# Side-chain edits to a minibinder against a RusA-like resolvase

This site on a RusA-like resolvase asks a binder to cover nonpolar side chains while accommodating the charges around them: acidic and basic residues on a helix, and arginines on a nearby loop. All structures and outcomes here are computed, with binding predicted from a modelled interface rather than measured.

Target sequence: MTEHKTTEHTLHLPHTTPPLHANQRHHWAVRAKLTRQLRDDTHILARAAKLPQGCSFATVTLHYLPTTRRRRDRHNLYPTVKACIDGLVDYGLVPDDSAVFVSAPEPVIHPANRSPRRSRLWLEIETKEVA

Starting binder, 94 residues: MSKKEKKRKRKKRLLKRLFKLLEKLVKEEIDDSSELIKEFEKLEEKIDKAFKNPKSFETFFKKKKRKFKKRFKKLGNPQFLKIFESIIEDLFND

The two are predicted to dock like this:
């Protein structure tokens, strides 16, 4: 009988807005650079947070707290989600980003808040580990 | 490109990102950090110069590891030291 232990983690990202957006008009080279940068930042931050490695499964949810009340489509955030998950895989949280190992629920866009904040973009990560 | 060159390029890229991340955190946490920020701004050029020669990079890395470790201890913020040590040791150890 296999038992799994579930642990929750919060990984704050240094960005005040999502750096990648599905309908942004970027040159392909700029988009590739931003993707690499976010992937590397997530890798570095995961290591600093000492997140577990070699987990059986991870659920990774992107959270965003905007400053303005503009209409936002959560689906435009998936390029940001993808880069973050790639960074977590680079860290070794899970072996790869296939559905066997990773679930990425819909991003959460919080009600706008103009108060000064150090963190407006973060990942909520739930890991399953064999006990 | 050889496996060794790809690995060295990756280390250079991650080292640059690490110091950019630390620079951002210092700017956000420390109000009067202009001297330290100037050091971070010069660091990218120094990394590029050091990367041109593998022996120069190794010497540069050892010097900077000791210097920044001492500086982050003086700041009294364990988050900076934790980030620096965790990444530097793991990324650049054989």
């Amino acid at each position: 009988m296999t038992e799994h232990k579930t642990t929750e983690h919060t990984l704050h990202l240094p960005h005040t807005t999502p750096p990648l957006h599905a309908n942004q008009r970027h040159h392909w080279a700029v988009r590739a650079k931003l993707t690499r940068q976010l992937r590397d930042d997530t890798h570095i931050l995961a290591r600093a947070a000492k997140l577990p490695q070699g987990c059986s499964f991870a659920t990774v949810t992107l959270h965003y707290l905007p400053t303005t009340r503009r209409r936002r489509d959560r689906h435009n955030l998936y390029p940001t989600v993808k880069a973050c998950i790639d960074g977590l895989v680079d860290y070794g949280l899970v072996p790869d980003d296939s559905a066997v190992f990773v679930s990425a629920p819909e991003p959460v866009i919080h009600p706008a808040n103009r108060s000064p904040r150090r963190s407006r973009l973060w990942l909520e990560i739930e890991t399953k580990e064999v006990a | 490109m050889s496996k060794k060159e790809k690995k060295r390029k990756r280390k250079k890229r991650l080292l640059k990102r690490l110091f950019k991340l630390l620079e951002k955190l210092v700017k956000e946490e420390i109000d009067d950090s202009s001297e330290l920020i100037k050091e971070f701004e010069k660091l990218e050029e120094k990394i590029d110069k050091a990367f041109k020669n593998p022996k120069s990079f190794e010497t540069f890395f050892k010097k900077k590891k000791r210097k920044f470790k001492k500086r982050f201890k003086k700041l009294g913020n364990p988050q900076f030291l934790k980030i620096f040590e965790s990444i530097i040791e793991d990324l650049f150890n054989d």

Initially, the binder's first helix pairs Arg13 and Arg17 with target Asp40 and Asp41, and sets Leu18 and Leu21 against target Ile44. Its fourth helix meets target Arg47 and Ala48. Each variant is compared with its parent, the best design so far. Residues belong to the binder unless marked as the target's.

## Lysine in place of Arg10, glutamate in place of Arg17

The calculation strongly disfavors this variant and cannot place it reliably. Arg10 only grazes target His43, whereas Arg17 forms a salt bridge with target Asp41. Glutamate there plausibly repels the target's aspartates, although neither edit is isolated.

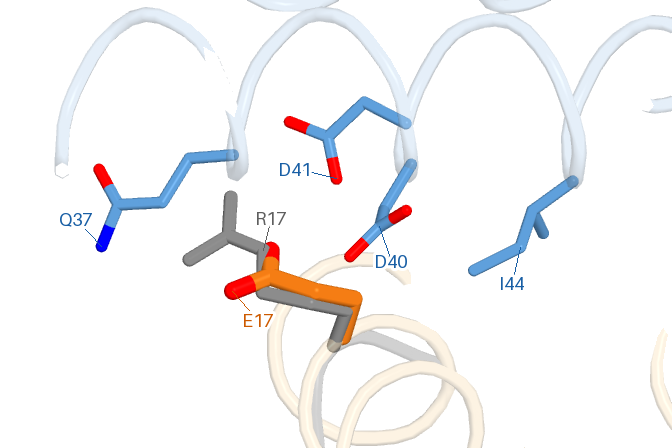
Glutamate (new, orange) in place of Arg17 (old, gray), with target Gln37, Asp40, Asp41 and Ile44 (blue). Here and below, any dashes link polar atoms that lie close in one sampled model; some don't hold up in repeat predictions, and the text doesn't count them.

## Lysine in place of Arg13, glutamine in place of Lys82

This pair underperforms in silico. In the parent, Arg13 bridges to target Asp40 beside the like-charged target Arg36, while Lys82 scarcely reaches target Lys50. The variant's placement is too uncertain to reveal a cause.

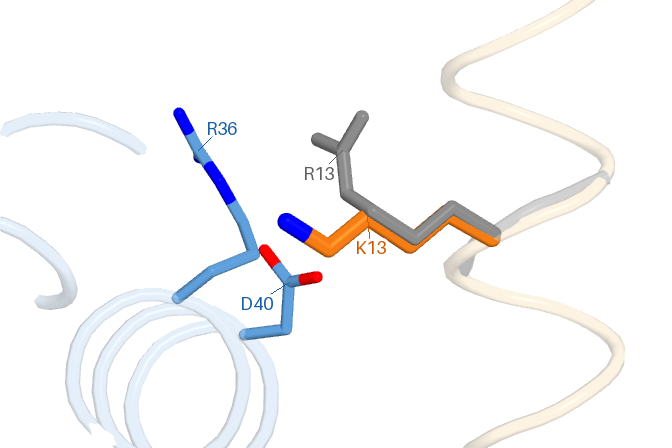
Lysine in place of Arg13, overlaid on the parent's pose, with target Arg36 and Asp40.

## Phenylalanine in place of Leu25, isoleucine in place of Asp90

The predicted gain is large, and both edits carry forward. On the fourth helix, Ile90 trades a salt bridge with target Arg47 for glancing contact with target Ile44 and Arg47. Position 25 has no consistent partner before or after. Arg17 adds packing against target Asp41 and Ile44, but the contacts do not readily explain so large a gain.

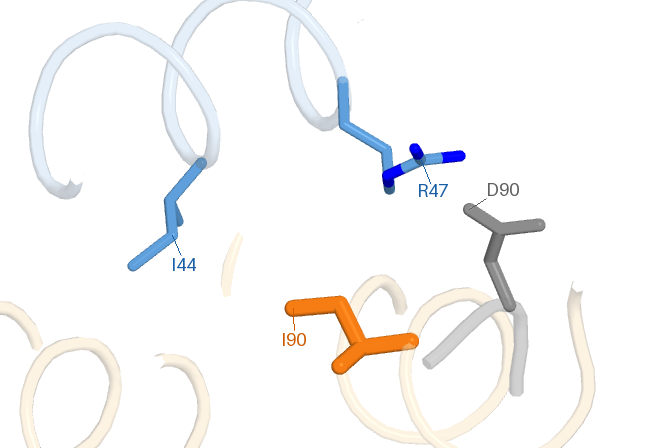
Isoleucine in place of Asp90, with target Ile44 and Arg47.

## Valine in place of Leu15, methionine in place of Lys24

The modelled interface improves, making this the parent. Position 15 stays out of steady contact. Met24 still rests on target Pro14 but lacks lysine's hydrogen bond to its backbone. The binder shifts: Arg13 loses its salt bridge, and Phe25 settles against target His12, Leu13 and Pro14. This new packing may outweigh the lost polar contacts.

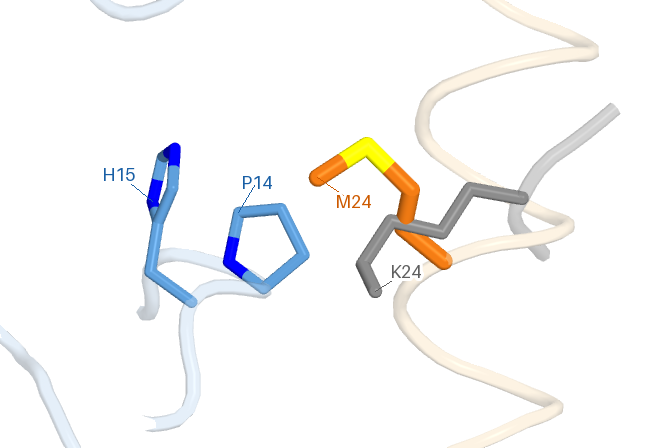
Methionine in place of Lys24, with target Pro14 and His15.

## Methionine in place of Gln79, aspartate in place of Glu89

The prediction is essentially unchanged, and the parent stays. Gln79, on the fourth helix, lies against target Leu11 and His12, hydrogen-bonding to the latter's backbone. Methionine exchanges that bond for packing with target Leu45 and Ala49, while the shorter Asp89 loses a salt bridge to target Lys50. These effects may cancel.

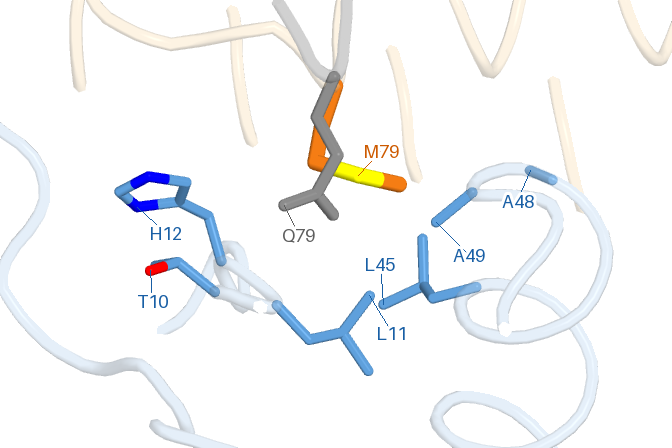
Methionine in place of Gln79, with target Thr10, Leu11, His12, Leu45, Ala48 and Ala49.

## Lysine in place of Arg17, glutamate in place of Gln79

The modelled interaction gets much weaker. Lys17 preserves the bridge to target Asp41 but leaves target Gln37. Glu79 loses target Leu11 and the backbone hydrogen bond, perhaps because a carboxylate lacks glutamine's donor and is costly to bury.

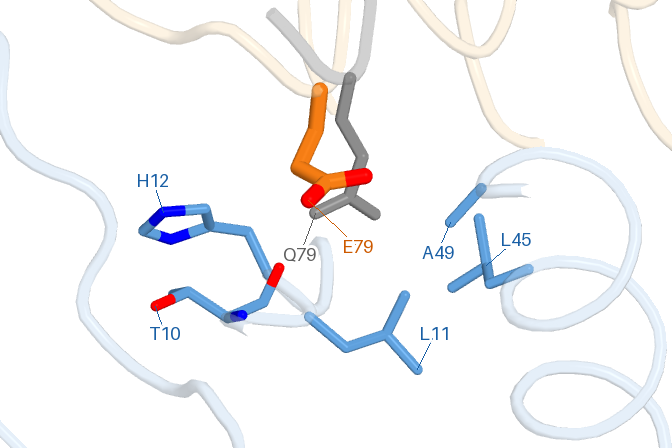
Glutamate in place of Gln79, with target Thr10, Leu11, His12, Leu45 and Ala49.

## Asparagine in place of Phe25, serine in place of Asp31

A large predicted loss follows, with the binder sitting differently. Small, polar Asn25 gives up the ring's packing across target His12 to Pro14, and Ser31, in a loop, loses aspartate's salt bridge to target Arg117. Either loss could contribute.

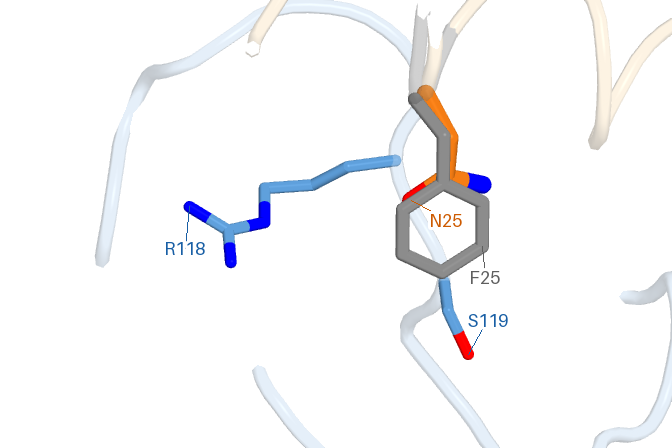
Asparagine in place of Phe25, with the parent overlaid on the new pose, beside target Arg118 and Ser119.

## Aspartate in place of Ile30

The calculation is indifferent, and the edit is dropped. Both side chains merely brush target Arg117, suggesting a peripheral position, although Glu29 gains a salt bridge to that arginine.

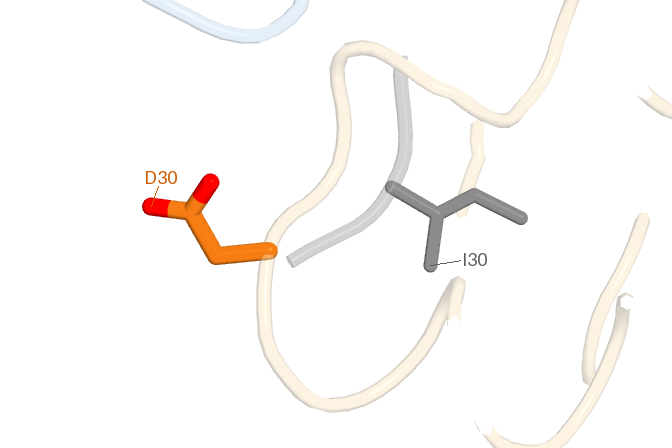
Aspartate in place of Ile30, with the parent overlaid on the new pose and no target residue near enough to draw.

## Phenylalanine in place of Leu21, aspartate in place of Glu28

This variant roughly matches the parent in silico and is not kept. Phe21 retains target Asp41 and Leu45 while exchanging target Ile44 for Pro14. Asp28 replaces a salt bridge to target Arg120 with hydrogen bonds to the backbone of target Arg118 and Ser119, apparently an even trade overall.

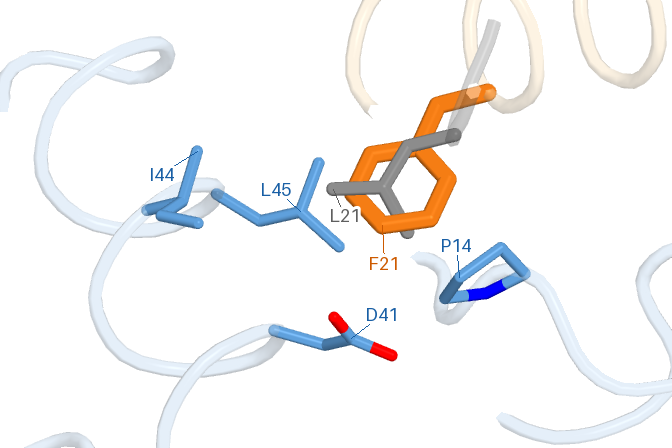
Phenylalanine in place of Leu21, with target Pro14, Asp41, Ile44 and Leu45.

## Phenylalanine in place of Leu18, aspartate in place of Met24

The modelled interface deteriorates sharply, leaving no dependable arrangement. The parent's Leu18 and Met24 cover target Ile44 and Pro14, respectively. A ring might crowd the first contact, and a charge might suit the second poorly.

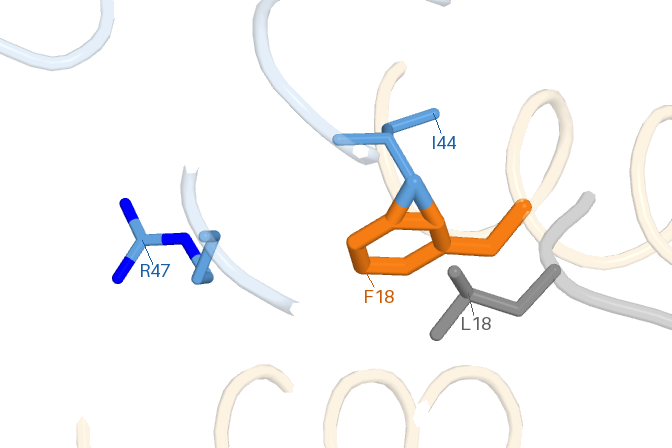
Phenylalanine in place of Leu18, with target Ile44 and Arg47.

## Glutamine in place of Arg17, histidine in place of Phe25

Together these edits underperform badly in silico. The binder reorients, with neutral Gln17 meeting target Pro14 instead of bridging to target Asp41. The more polar His25 leaves phenylalanine's patch and only skims target Arg117 and Ser119.

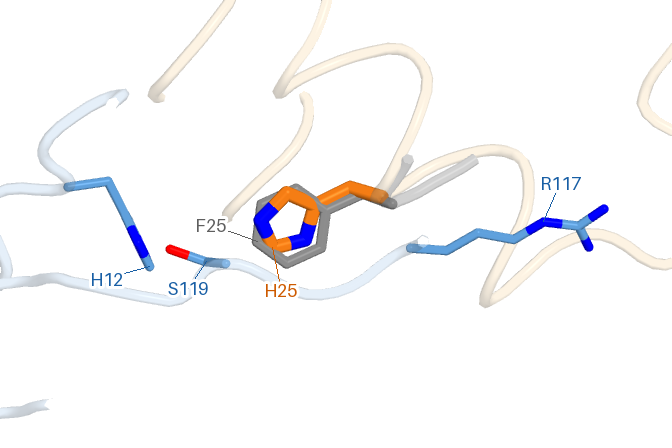
Histidine in place of Phe25, with the parent overlaid on the new pose, beside target His12, Arg117 and Ser119.

## Methionine in place of Phe25, glutamine in place of Asp31

The modelled interaction holds about steady, so the parent remains. Met25 still covers target His12 and Pro14, and Gln31 hydrogen-bonds to target Arg117 where aspartate forms a salt bridge. Each seems an adequate substitute.

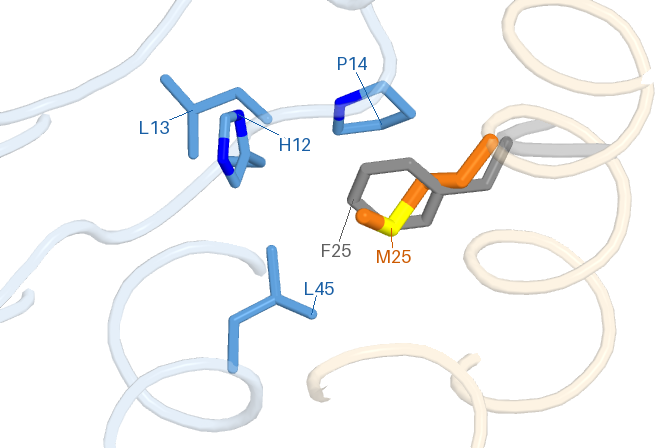
Methionine in place of Phe25, with target His12, Leu13, Pro14 and Leu45.

## Serine in place of Arg17, alanine in place of Met24

Little predicted change results, and neither edit is retained. In a different binding arrangement, Ser17 touches target Pro14, Ala24 leaves that proline, and position 17's salt bridge disappears. The contacts do not explain why these truncations are tolerated.

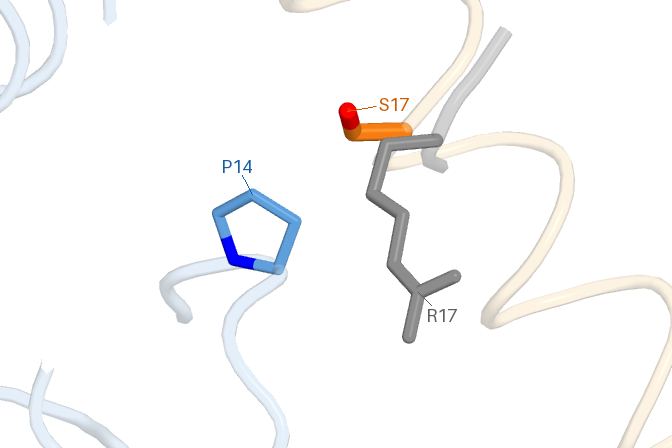
Serine in place of Arg17, with the parent overlaid on the new pose, beside target Pro14.

## Tyrosine in place of Phe25, aspartate in place of Glu29

This combination is heavily disfavored by the calculation. Tyr25 keeps the ring's contacts, adds target Leu45 and hydrogen-bonds to the backbone of target His12, while Gln79 loses its own bond there. The hydroxyl may displace glutamine, but Asp29 also gives up packing against target Arg118, so the cause is unresolved.

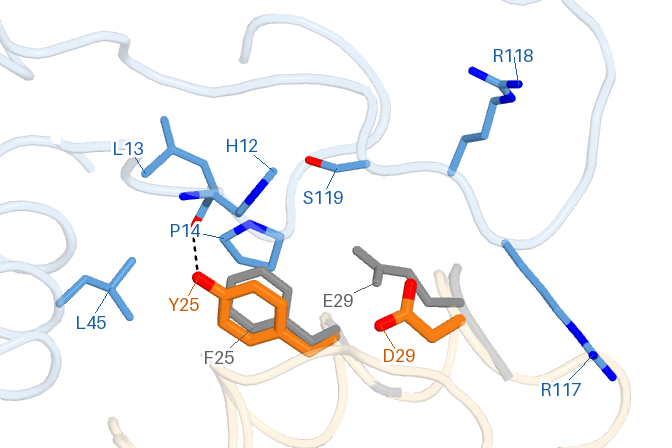
Tyrosine in place of Phe25 and aspartate in place of Glu29, with target His12, Leu13, Pro14, Leu45, Arg117, Arg118 and Ser119.

## Asparagine in place of Glu29, isoleucine in place of Gln79

The modelled interaction weakens. Asn29 withdraws from target Arg118, and Ile79 contacts target Leu45 instead of target Leu11 and His12. Isoleucine forfeits the backbone hydrogen bond, as methionine does, but seems to offer less packing in return.

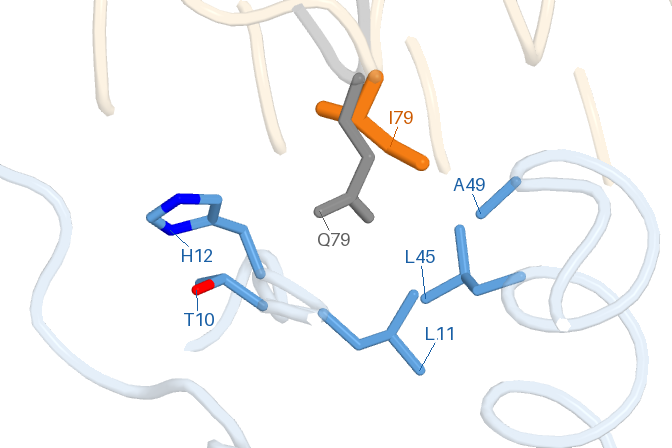
Isoleucine in place of Gln79, with target Thr10, Leu11, His12, Leu45 and Ala49.

## Glutamine in place of Lys82

This variant outperforms the parent in silico and is kept. Lysine hardly meets target Ala48 and Ala49, whereas glutamine sits against the latter; a neutral side chain may better suit these methyl groups. The earlier predicted loss involving this edit may therefore reflect lysine in place of Arg13, or the different parent.

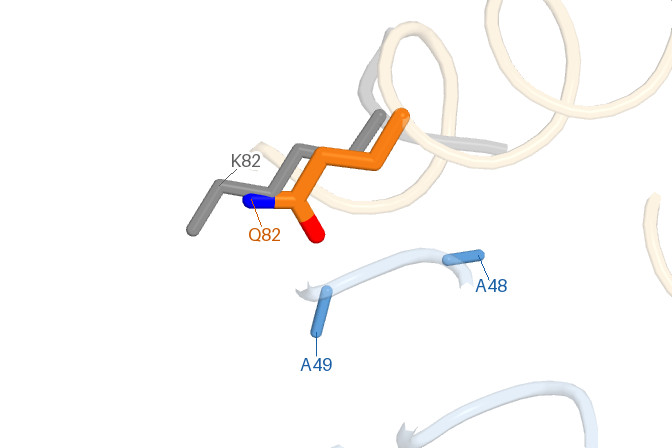
Glutamine in place of Lys82, with target Ala48 and Ala49.

## The resulting design and what the predictions favor

The best design carries Val15, Met24, Phe25, Gln82 and Ile90. It far outperforms the start in silico, and its interface is modelled with confidence.

Final sequence: MSKKEKKRKRKKRLVKRLFKLLEMFVKEEIDDSSELIKEFEKLEEKIDKAFKNPKSFETFFKKKKRKFKKRFKKLGNPQFLQIFESIIEILFND

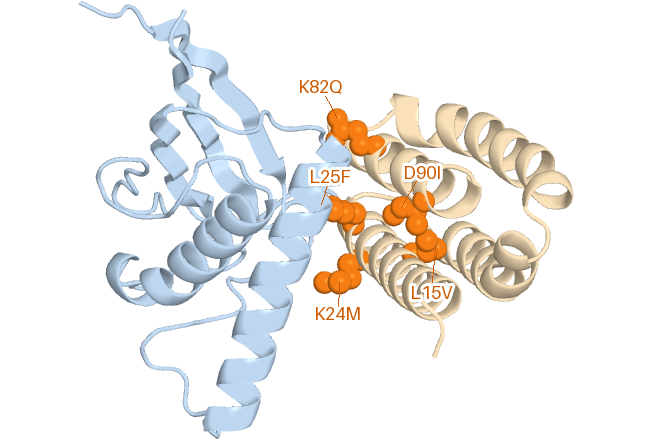
The final complex, with the target pale blue, the binder pale orange and side chains that differ from the start as orange spheres.

The predictions favor a nonpolar face on the first helix: Leu14, Leu18 and Leu21 around target Ile44, Met24 on target Pro14, and phenylalanine or methionine at position 25 over target His12 and Pro14. On the fourth helix, they favor neutral glutamines, Gln79 at the backbone of target His12 and Gln82 against target Ala49.

Complementary charges border this core, with Arg17, Asp31 and Glu89 pairing with target Asp41, Arg117 and Lys50, though each pair is lost in some variant without a net predicted cost. The calculations suggest avoiding acids at positions 17, 24 and 79, and polar groups, even tyrosine's hydroxyl, at position 25. These cautions remain inferences, since each comes from paired edits.